The target is a bacterial transcriptional repressor, or possibly one domain of it.

Target sequence: MLTKWRKLVLDVINSSEKPLNAEDIYRLNNFKPNLSTVYRALNYLEKKSYISSVSFDGGTKYYFSKDKHFHFLYCTNCGKIEVFEECMASELEKKIKSKFGYLITDHVFYFKGLCKKCRKEVKGNE

Starting nanobody, numbered sequentially along the chain: QVQLQESGGGLVQPGGSLRLSCAASGSFLAGFTSGWYRQAPGKQREQVATIGIYGSTDYADSVKGRFTISRDNAKNTVYLQMNSLKPEDTAVYYCNADYLEGVGSYSNSWGQGTQVTVSS

In silico complex, binder last:
């Protein structure tokens, strides 16, 4: 079912404790396969629901294992991305299912703000 | 921050063999691409061999068939087996690693180098 390169890309993503963009995957396997092949593999894997993705402010897509329940913090000043796994949506999802009758199959959740470093720069006079 | 320590260099006769080791220590985030580079006196540093986290390798033409790069992920160690050594292989050999420090954030580390001398 999966080609050699599709399985490699999937294995890289599934073994990572962090979401990865296409460039990360390319670099982590010694620049093989070529970047366009990495993108094609990612598109296939996402369409077939092997992996999930997120982007911030229209930027680069980051991919992660379907089995991971990643949520994100995004710094609007420097672009730093941090991951947390606490799920805060279960009670809200129950209310939404009751109110609207949806079968909820997925969610993507992140906060925007300022990271610790960028907060210090804003608070610091000078 | 990953710290790299090379070992295994020394003096060897032409046609001989050496095995270099590069042990990584310190804080290490996601997987890494690692490699061996060398610099002879008066020359630019050149790539010798690189290896990805899943074992894809690349070699300089001048060492292909004679040198083998490998890695032991459990020990965070990369090896360079050098066979059929020639005088032109004489150089300081450096280990290098690229690794993810955070989401979309890379860092790069070099070892201090180990001398390999091939002479009769």
């Amino acid at each position: 079912m999966l080609t050699k390169w599709r399985k490699l890309v999937l294995d890289v993503i599934n073994s990572s404790e962090k979401p990865l963009n296409a460039e990360d995957i390319y670099r982590l396997n010694n620049f093989k396969p070529n970047l366009s092949t990495v993108y094609r593999a990612l598109n296939y894997l996402e369409k077939k629901s092997y992996i999930s993705s997120v982007s911030f402010d229209g930027g680069t897509k980051y991919y992660f294992s379907k089995d991971k329940h990643f949520h994100f913090l995004y710094c609007t000043n420097c672009g730093k991305i941090e991951v947390f796994e606490e799920c805060m949506a279960s009670e809200l999802e129950k209310k939404i299912k009751s109110k609207f009758g949806y079968l909820i199959t997925d969610h993507v959740f992140y906060f925007k703000g300022l990271c610790k470093k960028c907060r210090k720069e804003v608070k610091g006079n000078e | 921050q990953v710290q790299l320590q090379e070992s295994g260099g020394g003096l060897v006769q032409p046609g001989g063999s050496l095995r270099l080791s590069c042990a990584a220590s310190g804080s290490f985030l996601a997987g890494f691409t690692s490699g061996w580079y060398r610099q002879a006196p008066g020359k630019q540093r050149e790539q010798v061999a690189t290896i990805g986290i899943y074992g894809s390798t690349d070699y300089a033409d001048s060492v292909k068939g004679r040198f083998t790069i490998s890695r032991d992920n459990a020990k965070n160690t990369v090896y360079l087996q050098m066979n059929s050594l020639k005088p032109e292989d004489t150089a300081v050999y450096y280990c290098n690693a690229d690794y993810l420090e955070g989401v979309g954030s890379y860092s790069n580390s070099w070892g201090q180098g180990t001398q390999v001398t091939v002479s009769s």

All structures and binding effects described here, however plausible, are computed and not measured.

The first candidate combines G52S and E101Q. Binder Gly52, in CDR2, grazes target Leu28, Asn29 and Asn30, while Glu101, in CDR3, has no lasting contact. The binder bearing these changes is predicted to underperform the starting design, which remains the reference. It cannot be placed reliably on the target. There may be little room for a side chain at position 52, but the lost charge at 101 could also matter.

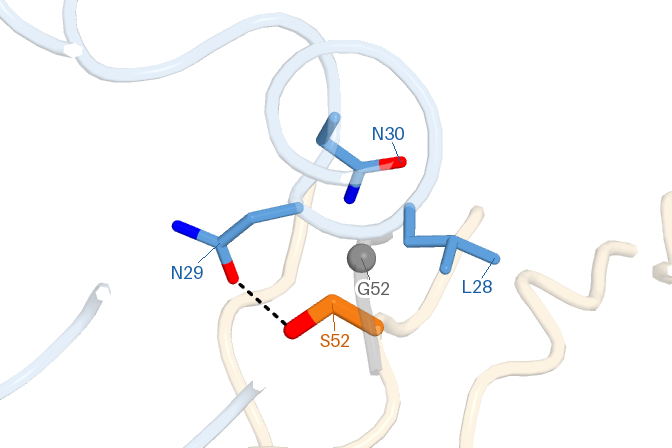
G52S beside target Leu28, Asn29 and Asn30, with the old side chain in gray, the new one in orange and target residues in blue. The close-ups each come from a single predicted structure, whose polar contacts are dashed; the text goes by what most predictions agree on, which may be fewer bonds.

Next, D98F replaces a CDR3 aspartate that forms a salt bridge with target Arg27. What this change produces is weaker predicted binding, and it is dropped. No dependable binding arrangement emerges. Phenylalanine cannot pair with the arginine's positive charge, which suggests that the salt bridge helps anchor the loop.

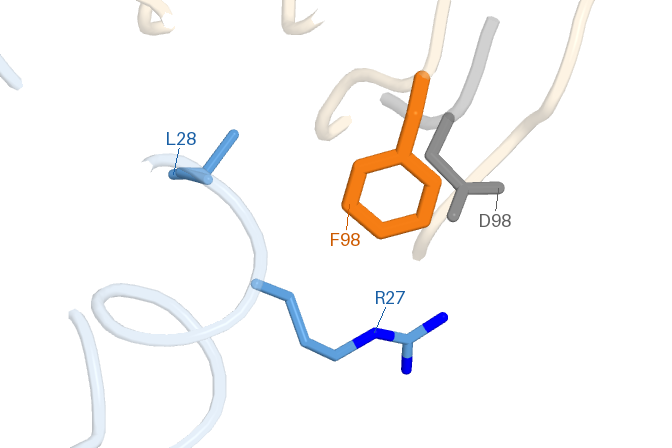
D98F with target Arg27 and Leu28.

S56V and Y106F come together. In CDR2, Ser56 hydrogen-bonds through its backbone to target Asn30. In CDR3, Tyr106 lies against target Asp24 and Arg27 and hydrogen-bonds to Asp24. Compared with the reference, this candidate's computed binding is judged better, and it becomes the new reference. Val56 keeps the backbone bond and adds packing against target Asn30 and Lys32, while binder Thr50 gains a backbone bond to Asn30. Phe106 gives up the hydrogen bonding but extends its contact to target Leu28. Added nonpolar contact may outweigh the lost bonds, though neither change can be credited alone.

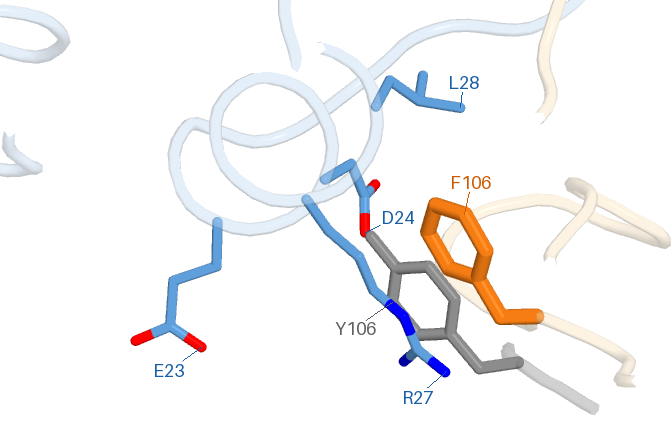
Y106F among target Glu23, Asp24, Arg27 and Leu28.

F106T then substitutes threonine for the ring resting on target Asp24, Arg27 and Leu28. In the model, this renders the binder less sticky toward the target, so Phe106 stays. The candidate's position on the target is uncertain. A short, branched side chain probably cannot cover the helix surface as the ring does.

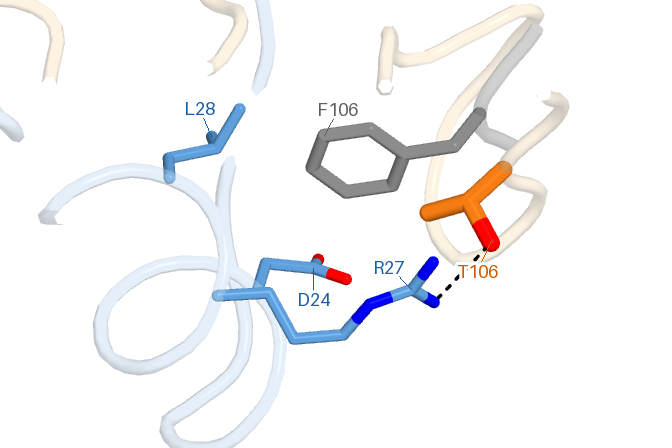
F106T with target Asp24, Arg27 and Leu28.

The following candidate carries G31W and L100S. Gly31, in CDR1, just brushes target Leu28, and Leu100, in CDR3, sits against target Leu20 in the current reference. Predicted affinity goes down sharply, and both changes are discarded. No reliable complex is obtained. Serine may leave a hydrophobic patch uncovered, tryptophan may crowd the interface, or both.

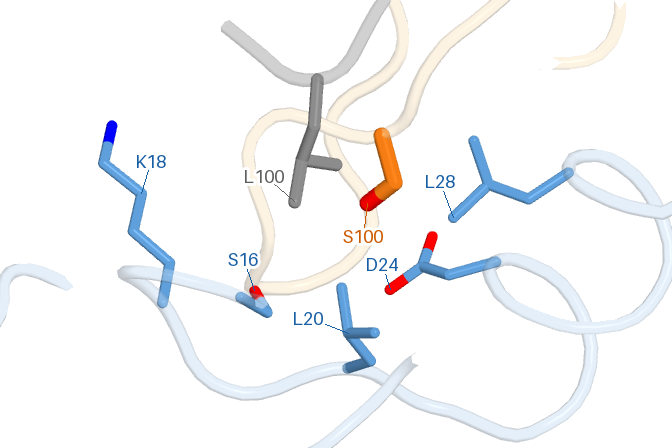
L100S near target Ser16, Lys18, Leu20, Asp24 and Leu28.

I53P, T57R and G102F span CDR2 and CDR3. Binder Ile53 contacts target Leu28 through both side-chain packing and a hydrogen bond between the backbones. Thr57 and Gly102 make only glancing contact with target Asn30 and Lys18, respectively. Modelled binding worsens greatly, and the reference stands. The binder finds no convincing placement. Proline is a reasonable suspect, since it lacks an amide hydrogen and constrains the backbone, but the other changes add bulk that could also interfere.

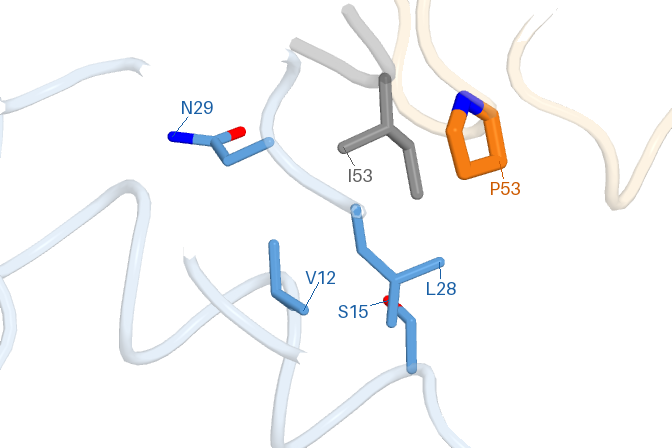
I53P with target Val12, Ser15, Leu28 and Asn29.

Another candidate pairs I53W, at the same contact with target Leu28, with G104F, at a CDR3 glycine that skims target Asp24 and Tyr62. This binder is predicted to fall far short of the reference and is set aside. Again the model offers no trustworthy arrangement. Large rings may not fit where the loops approach the target closely, and replacing glycine could also restrict the shape of CDR3.

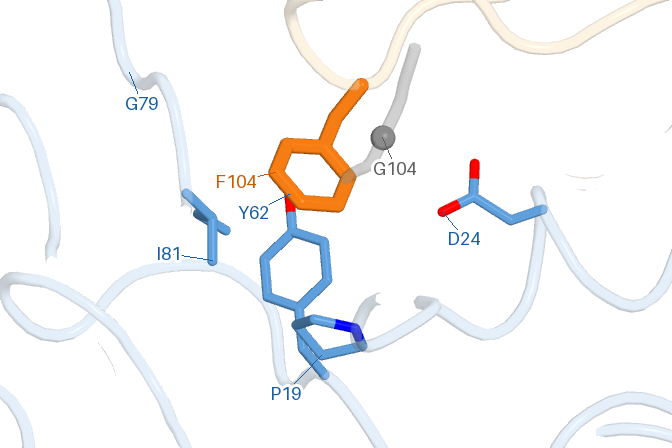
G104F near target Pro19, Asp24, Tyr62, Gly79 and Ile81.

V56H alters the binder valine that lies against target Asn30 and Lys32 and forms a backbone bond to Asn30. The result is essentially unaltered predicted binding, so Val56 is retained. Histidine preserves these interactions. Elsewhere, binder Leu29, Ala30 and Tyr54 gain contacts with target Glu17, Ser16 and Val12, respectively, while Thr50 loses its backbone bond to Asn30. Position 56 seems tolerant, perhaps because its hydrogen bond does not involve the side chain.

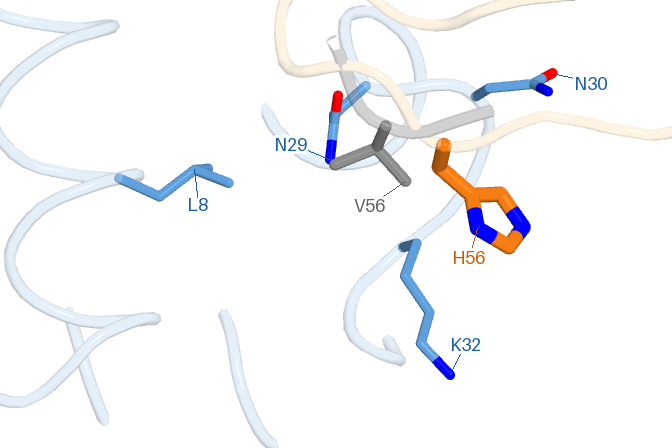
V56H with target Leu8, Asn29, Asn30 and Lys32.

F106V returns to the binder ring that covers target Asp24, Arg27 and Leu28. Its computed binding is judged far worse than that of the reference, and it is not kept. No reliable placement is found. Hydrophobic character alone appears insufficient here: valine, like threonine, is short and branches next to the backbone.

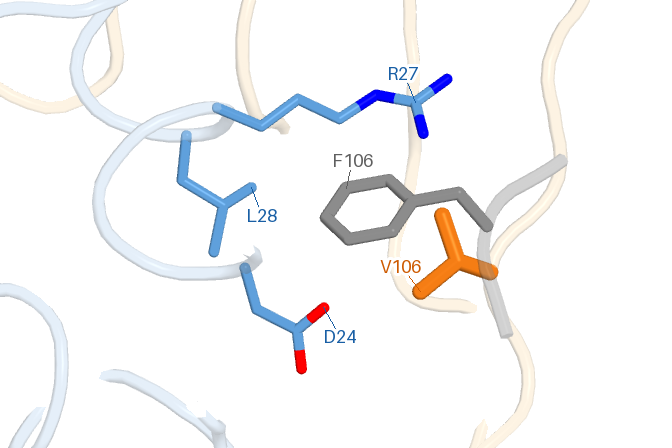
F106V, overlaid on the earlier design's pose, with target Asp24, Arg27 and Leu28.

G31S and L100V modify the binder glycine that grazes target Leu28 and the leucine that contacts target Leu20. In the model, the pair leaves the binder about as sticky toward the target as before, and the reference is unchanged. Ser31 lightly touches target Ser15, Ser16 and Leu28. Val100 packs against Leu28 instead of Leu20, and binder Val103 loses contact with target Pro19. A smaller nonpolar residue thus seems acceptable at position 100, possibly because it still reaches a leucine.

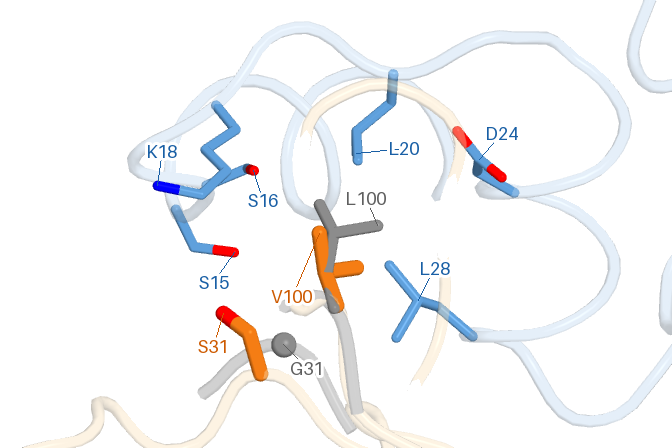
L100V and G31S among target Ser15, Ser16, Lys18, Leu20, Asp24 and Leu28.

Y54V and F106S each remove an aromatic ring. Tyr54, in CDR2, lies along target Leu8, Asp11 and Val12 and hydrogen-bonds to the Asp11 backbone, while Phe106 covers target Asp24, Arg27 and Leu28. Predicted affinity stays about the same, and the pair is not adopted. Val54 still contacts Asp11 and Val12, and Ser106 hydrogen-bonds to Arg27. CDR2 also makes new contacts: Ile53 with target Val12, Val56 with target Leu8, and the Thr57 backbone with target Lys32. These gains, or serine's hydrogen bond, may offset the missing rings and explain why this candidate fares better than those with threonine or valine at 106.

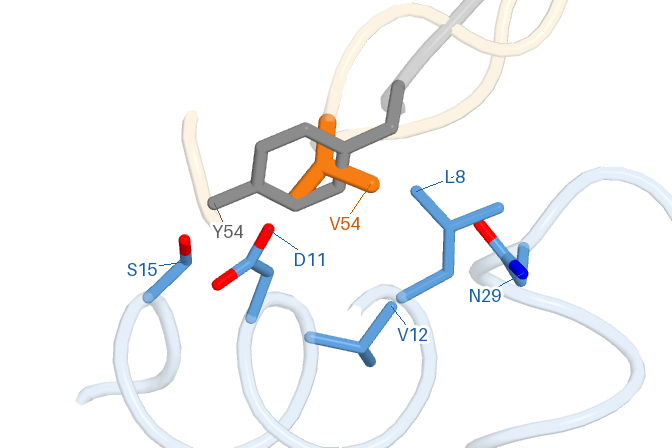
Y54V with target Leu8, Asp11, Val12, Ser15 and Asn29.

I53V removes one carbon from the binder residue that packs against target Leu28 and bonds to its backbone. Modelled binding improves, and this candidate becomes the reference. Val53 keeps both interactions. In CDR1, Leu29 gains a backbone bond with target Glu17, and Ala30 meets target Ser16. The smaller side chain may let the loops settle more closely, but those CDR1 contacts also appear with V56H without a net gain, so they do not fully explain the result.

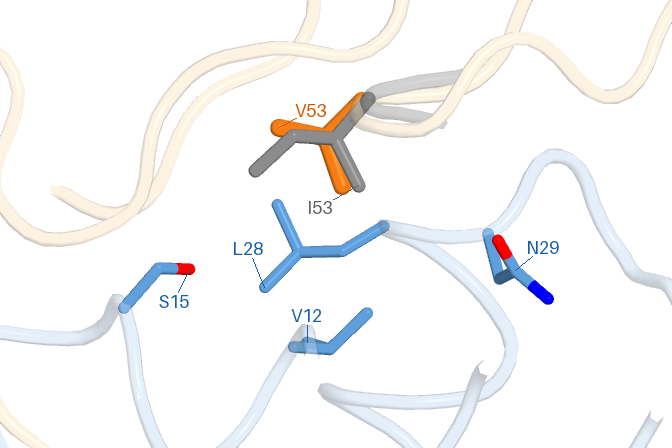
I53V with target Val12, Ser15, Leu28 and Asn29.

Y54V now reappears alongside T33K. Thr33, in CDR1, hydrogen-bonds to the backbone of target Arg27 and Leu28 and touches Asn30. Tyr54 rests on target Asp11 and Val12, with hydrogen bonds to the Asp11 backbone and to Ser15. The binder bearing both changes is predicted to outperform the reference and replaces it. Those hydrogen bonds disappear, but Lys33 lies against target Asn30 and Phe31, and Val54 keeps the packing on Asp11 and Val12. Binder Val53 reaches target Val12, and target Lys32 gains a backbone bond from Thr57 and a salt bridge with Asp58. Binder Leu29 and Ala30 lose their contacts with target residues 16 to 18. The grip appears to shift toward CDR2, perhaps because the smaller residue at 54 allows a closer approach, as it seems to in the earlier Y54V candidate.

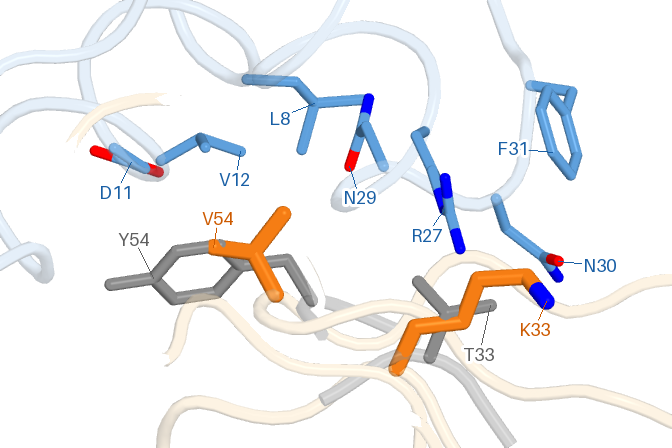
Y54V and T33K among target Leu8, Asp11, Val12, Arg27, Asn29, Asn30 and Phe31.

F28S, G31Y and G102E are introduced together. Binder Phe28, in CDR1, has no persistent contact, while Gly31 and Gly102 only skim target Leu28 and Lys18, respectively. The combination produces tighter predicted binding and is carried forward. Ser28 makes no lasting contact either. Tyr31 lies against target Glu17 and hydrogen-bonds to it, Glu102 forms a salt bridge with target Lys80, and binder Val103 gains packing against target Lys18. Replacing glycines with side chains that complement nearby charged residues plausibly extends the interface, although the individual contributions are unknown. Position 31 can evidently hold a ring in this setting, so bulk alone may not explain the G31W candidate.

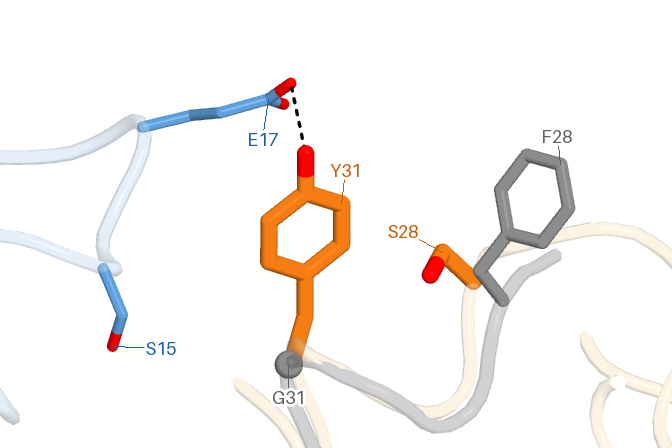
G31Y and F28S with target Ser15 and Glu17.

D98F is then combined with L100I, altering the binder's salt bridge to target Arg27 and its contact with target Leu20. Against the reference, computed binding is judged worse, and neither change is kept. Phe98 packs against Arg27 and Leu28, Ile100 touches Leu20, Asp24 and Leu28, and Val56 gains contact with target Asn30. However, binder Lys33 loses target Phe31, and target Lys32 loses its backbone bond with Thr57 and its packing with Asp58. Together with the result for D98F alone, this suggests that extra packing is a poor substitute for the charge pair.

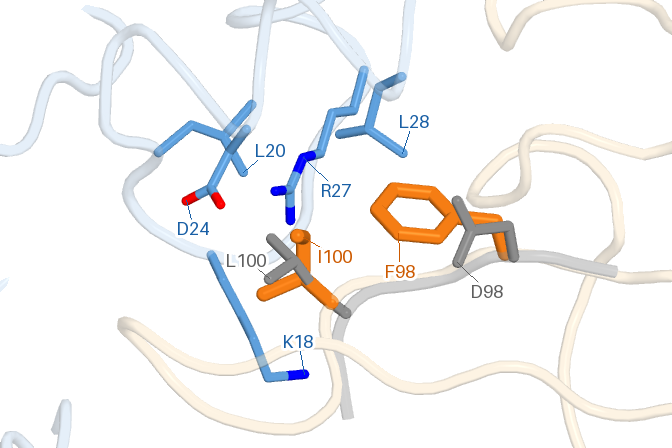
L100I and D98F among target Lys18, Leu20, Asp24, Arg27 and Leu28.

T50L and V53T exchange polar and nonpolar character within CDR2. Thr50 hydrogen-bonds to target Asn30 through both backbone and side chain, and Val53 contacts target Val12 and Leu28 while bonding to the Leu28 backbone. In the model, these changes make the binder less sticky toward the target, and the reference stands. Leu50 retains only the backbone bond, and Thr53 keeps Leu28 but loses Val12. Binder Lys33 trades target Phe31 for a bond to the Arg27 backbone, Val56 meets target Asn29, and Asp58 stops packing against target Lys32. Each change plausibly mismatches its surroundings, removing a hydroxyl beside an asparagine or adding one beside hydrophobic residues.

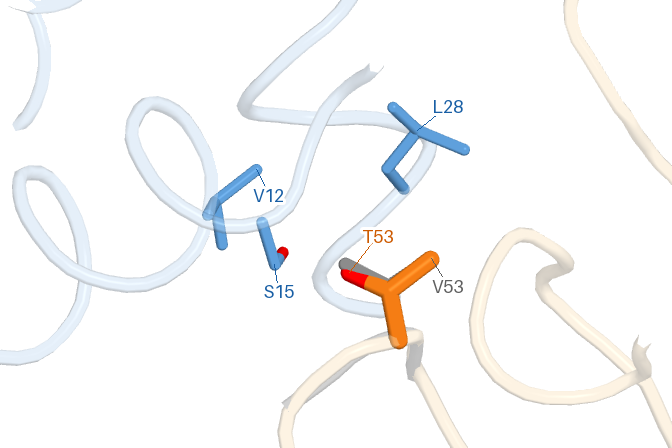
V53T with target Val12, Ser15 and Leu28.

D58T and L100R replace the CDR2 aspartate that packs against and forms a salt bridge with target Lys32, and the CDR3 leucine that contacts target Leu20. Predicted affinity goes down steeply, so both are rejected. The binder cannot be positioned with confidence. Threonine cannot maintain the charge pair, and arginine brings positive charge to a hydrophobic patch near target Lys18. Either could be responsible.

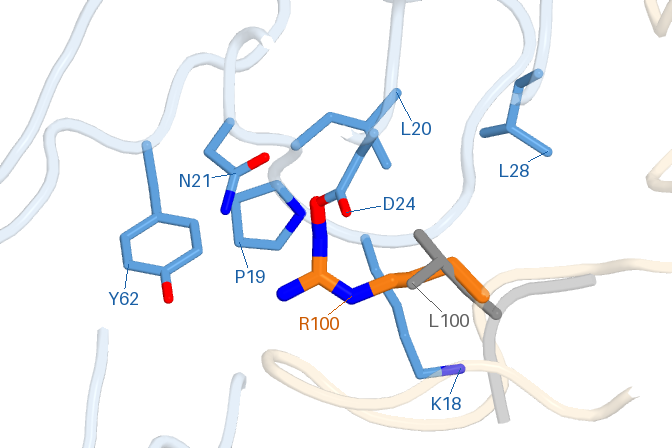
L100R near target Lys18, Pro19, Leu20, Asn21, Asp24, Leu28 and Tyr62.

The best design overall carries F28S, G31Y, T33K, I53V, Y54V, S56V, G102E and Y106F. Its predicted binding is far better than that of the starting nanobody, and its interface is modelled with moderate confidence.

Best design: QVQLQESGGGLVQPGGSLRLSCAASGSSLAYFKSGWYRQAPGKQREQVATIGVVGVTDYADSVKGRFTISRDNAKNTVYLQMNSLKPEDTAVYYCNADYLEEVGSFSNSWGQGTQVTVSS

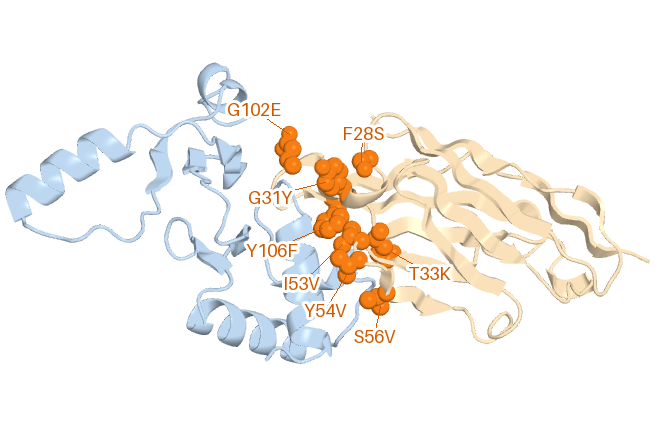
The whole final complex, with the target in pale blue, the binder in pale orange and side chains that differ from the start as orange spheres.

For this target, the predictions favor a CDR2 with compact nonpolar side chains at binder positions 53, 54 and 56, packed around target Leu8, Asp11, Val12 and Leu28, although 56 also accepts histidine. The loop's backbone should remain free to bond with target Leu28, Asn30 and Lys32, with the hydroxyl of binder Thr50 also engaging Asn30. In CDR1, Tyr31 reaches target Glu17, and Lys33 lies against target Asn30 and Phe31. In CDR3, they favor a nonpolar residue at 100 near target Leu20, Val103 against target Lys18, Pro19, Tyr62 and Ile81, and phenylalanine at 106 over target Asp24, Arg27 and Leu28. Acidic residues at binder positions 58, 98 and 102 complement target Lys32, Arg27 and Lys80, respectively, with the most direct evidence for Asp98.

The predictions argue against replacing Asp98 with phenylalanine or placing threonine or valine at 106. More tentatively, because these changes occur only in combinations, they disfavor proline, tryptophan or threonine at 53, serine or arginine at 100, side chains in place of Gly52 and Gly104, and the loss of Thr50 or Asp58.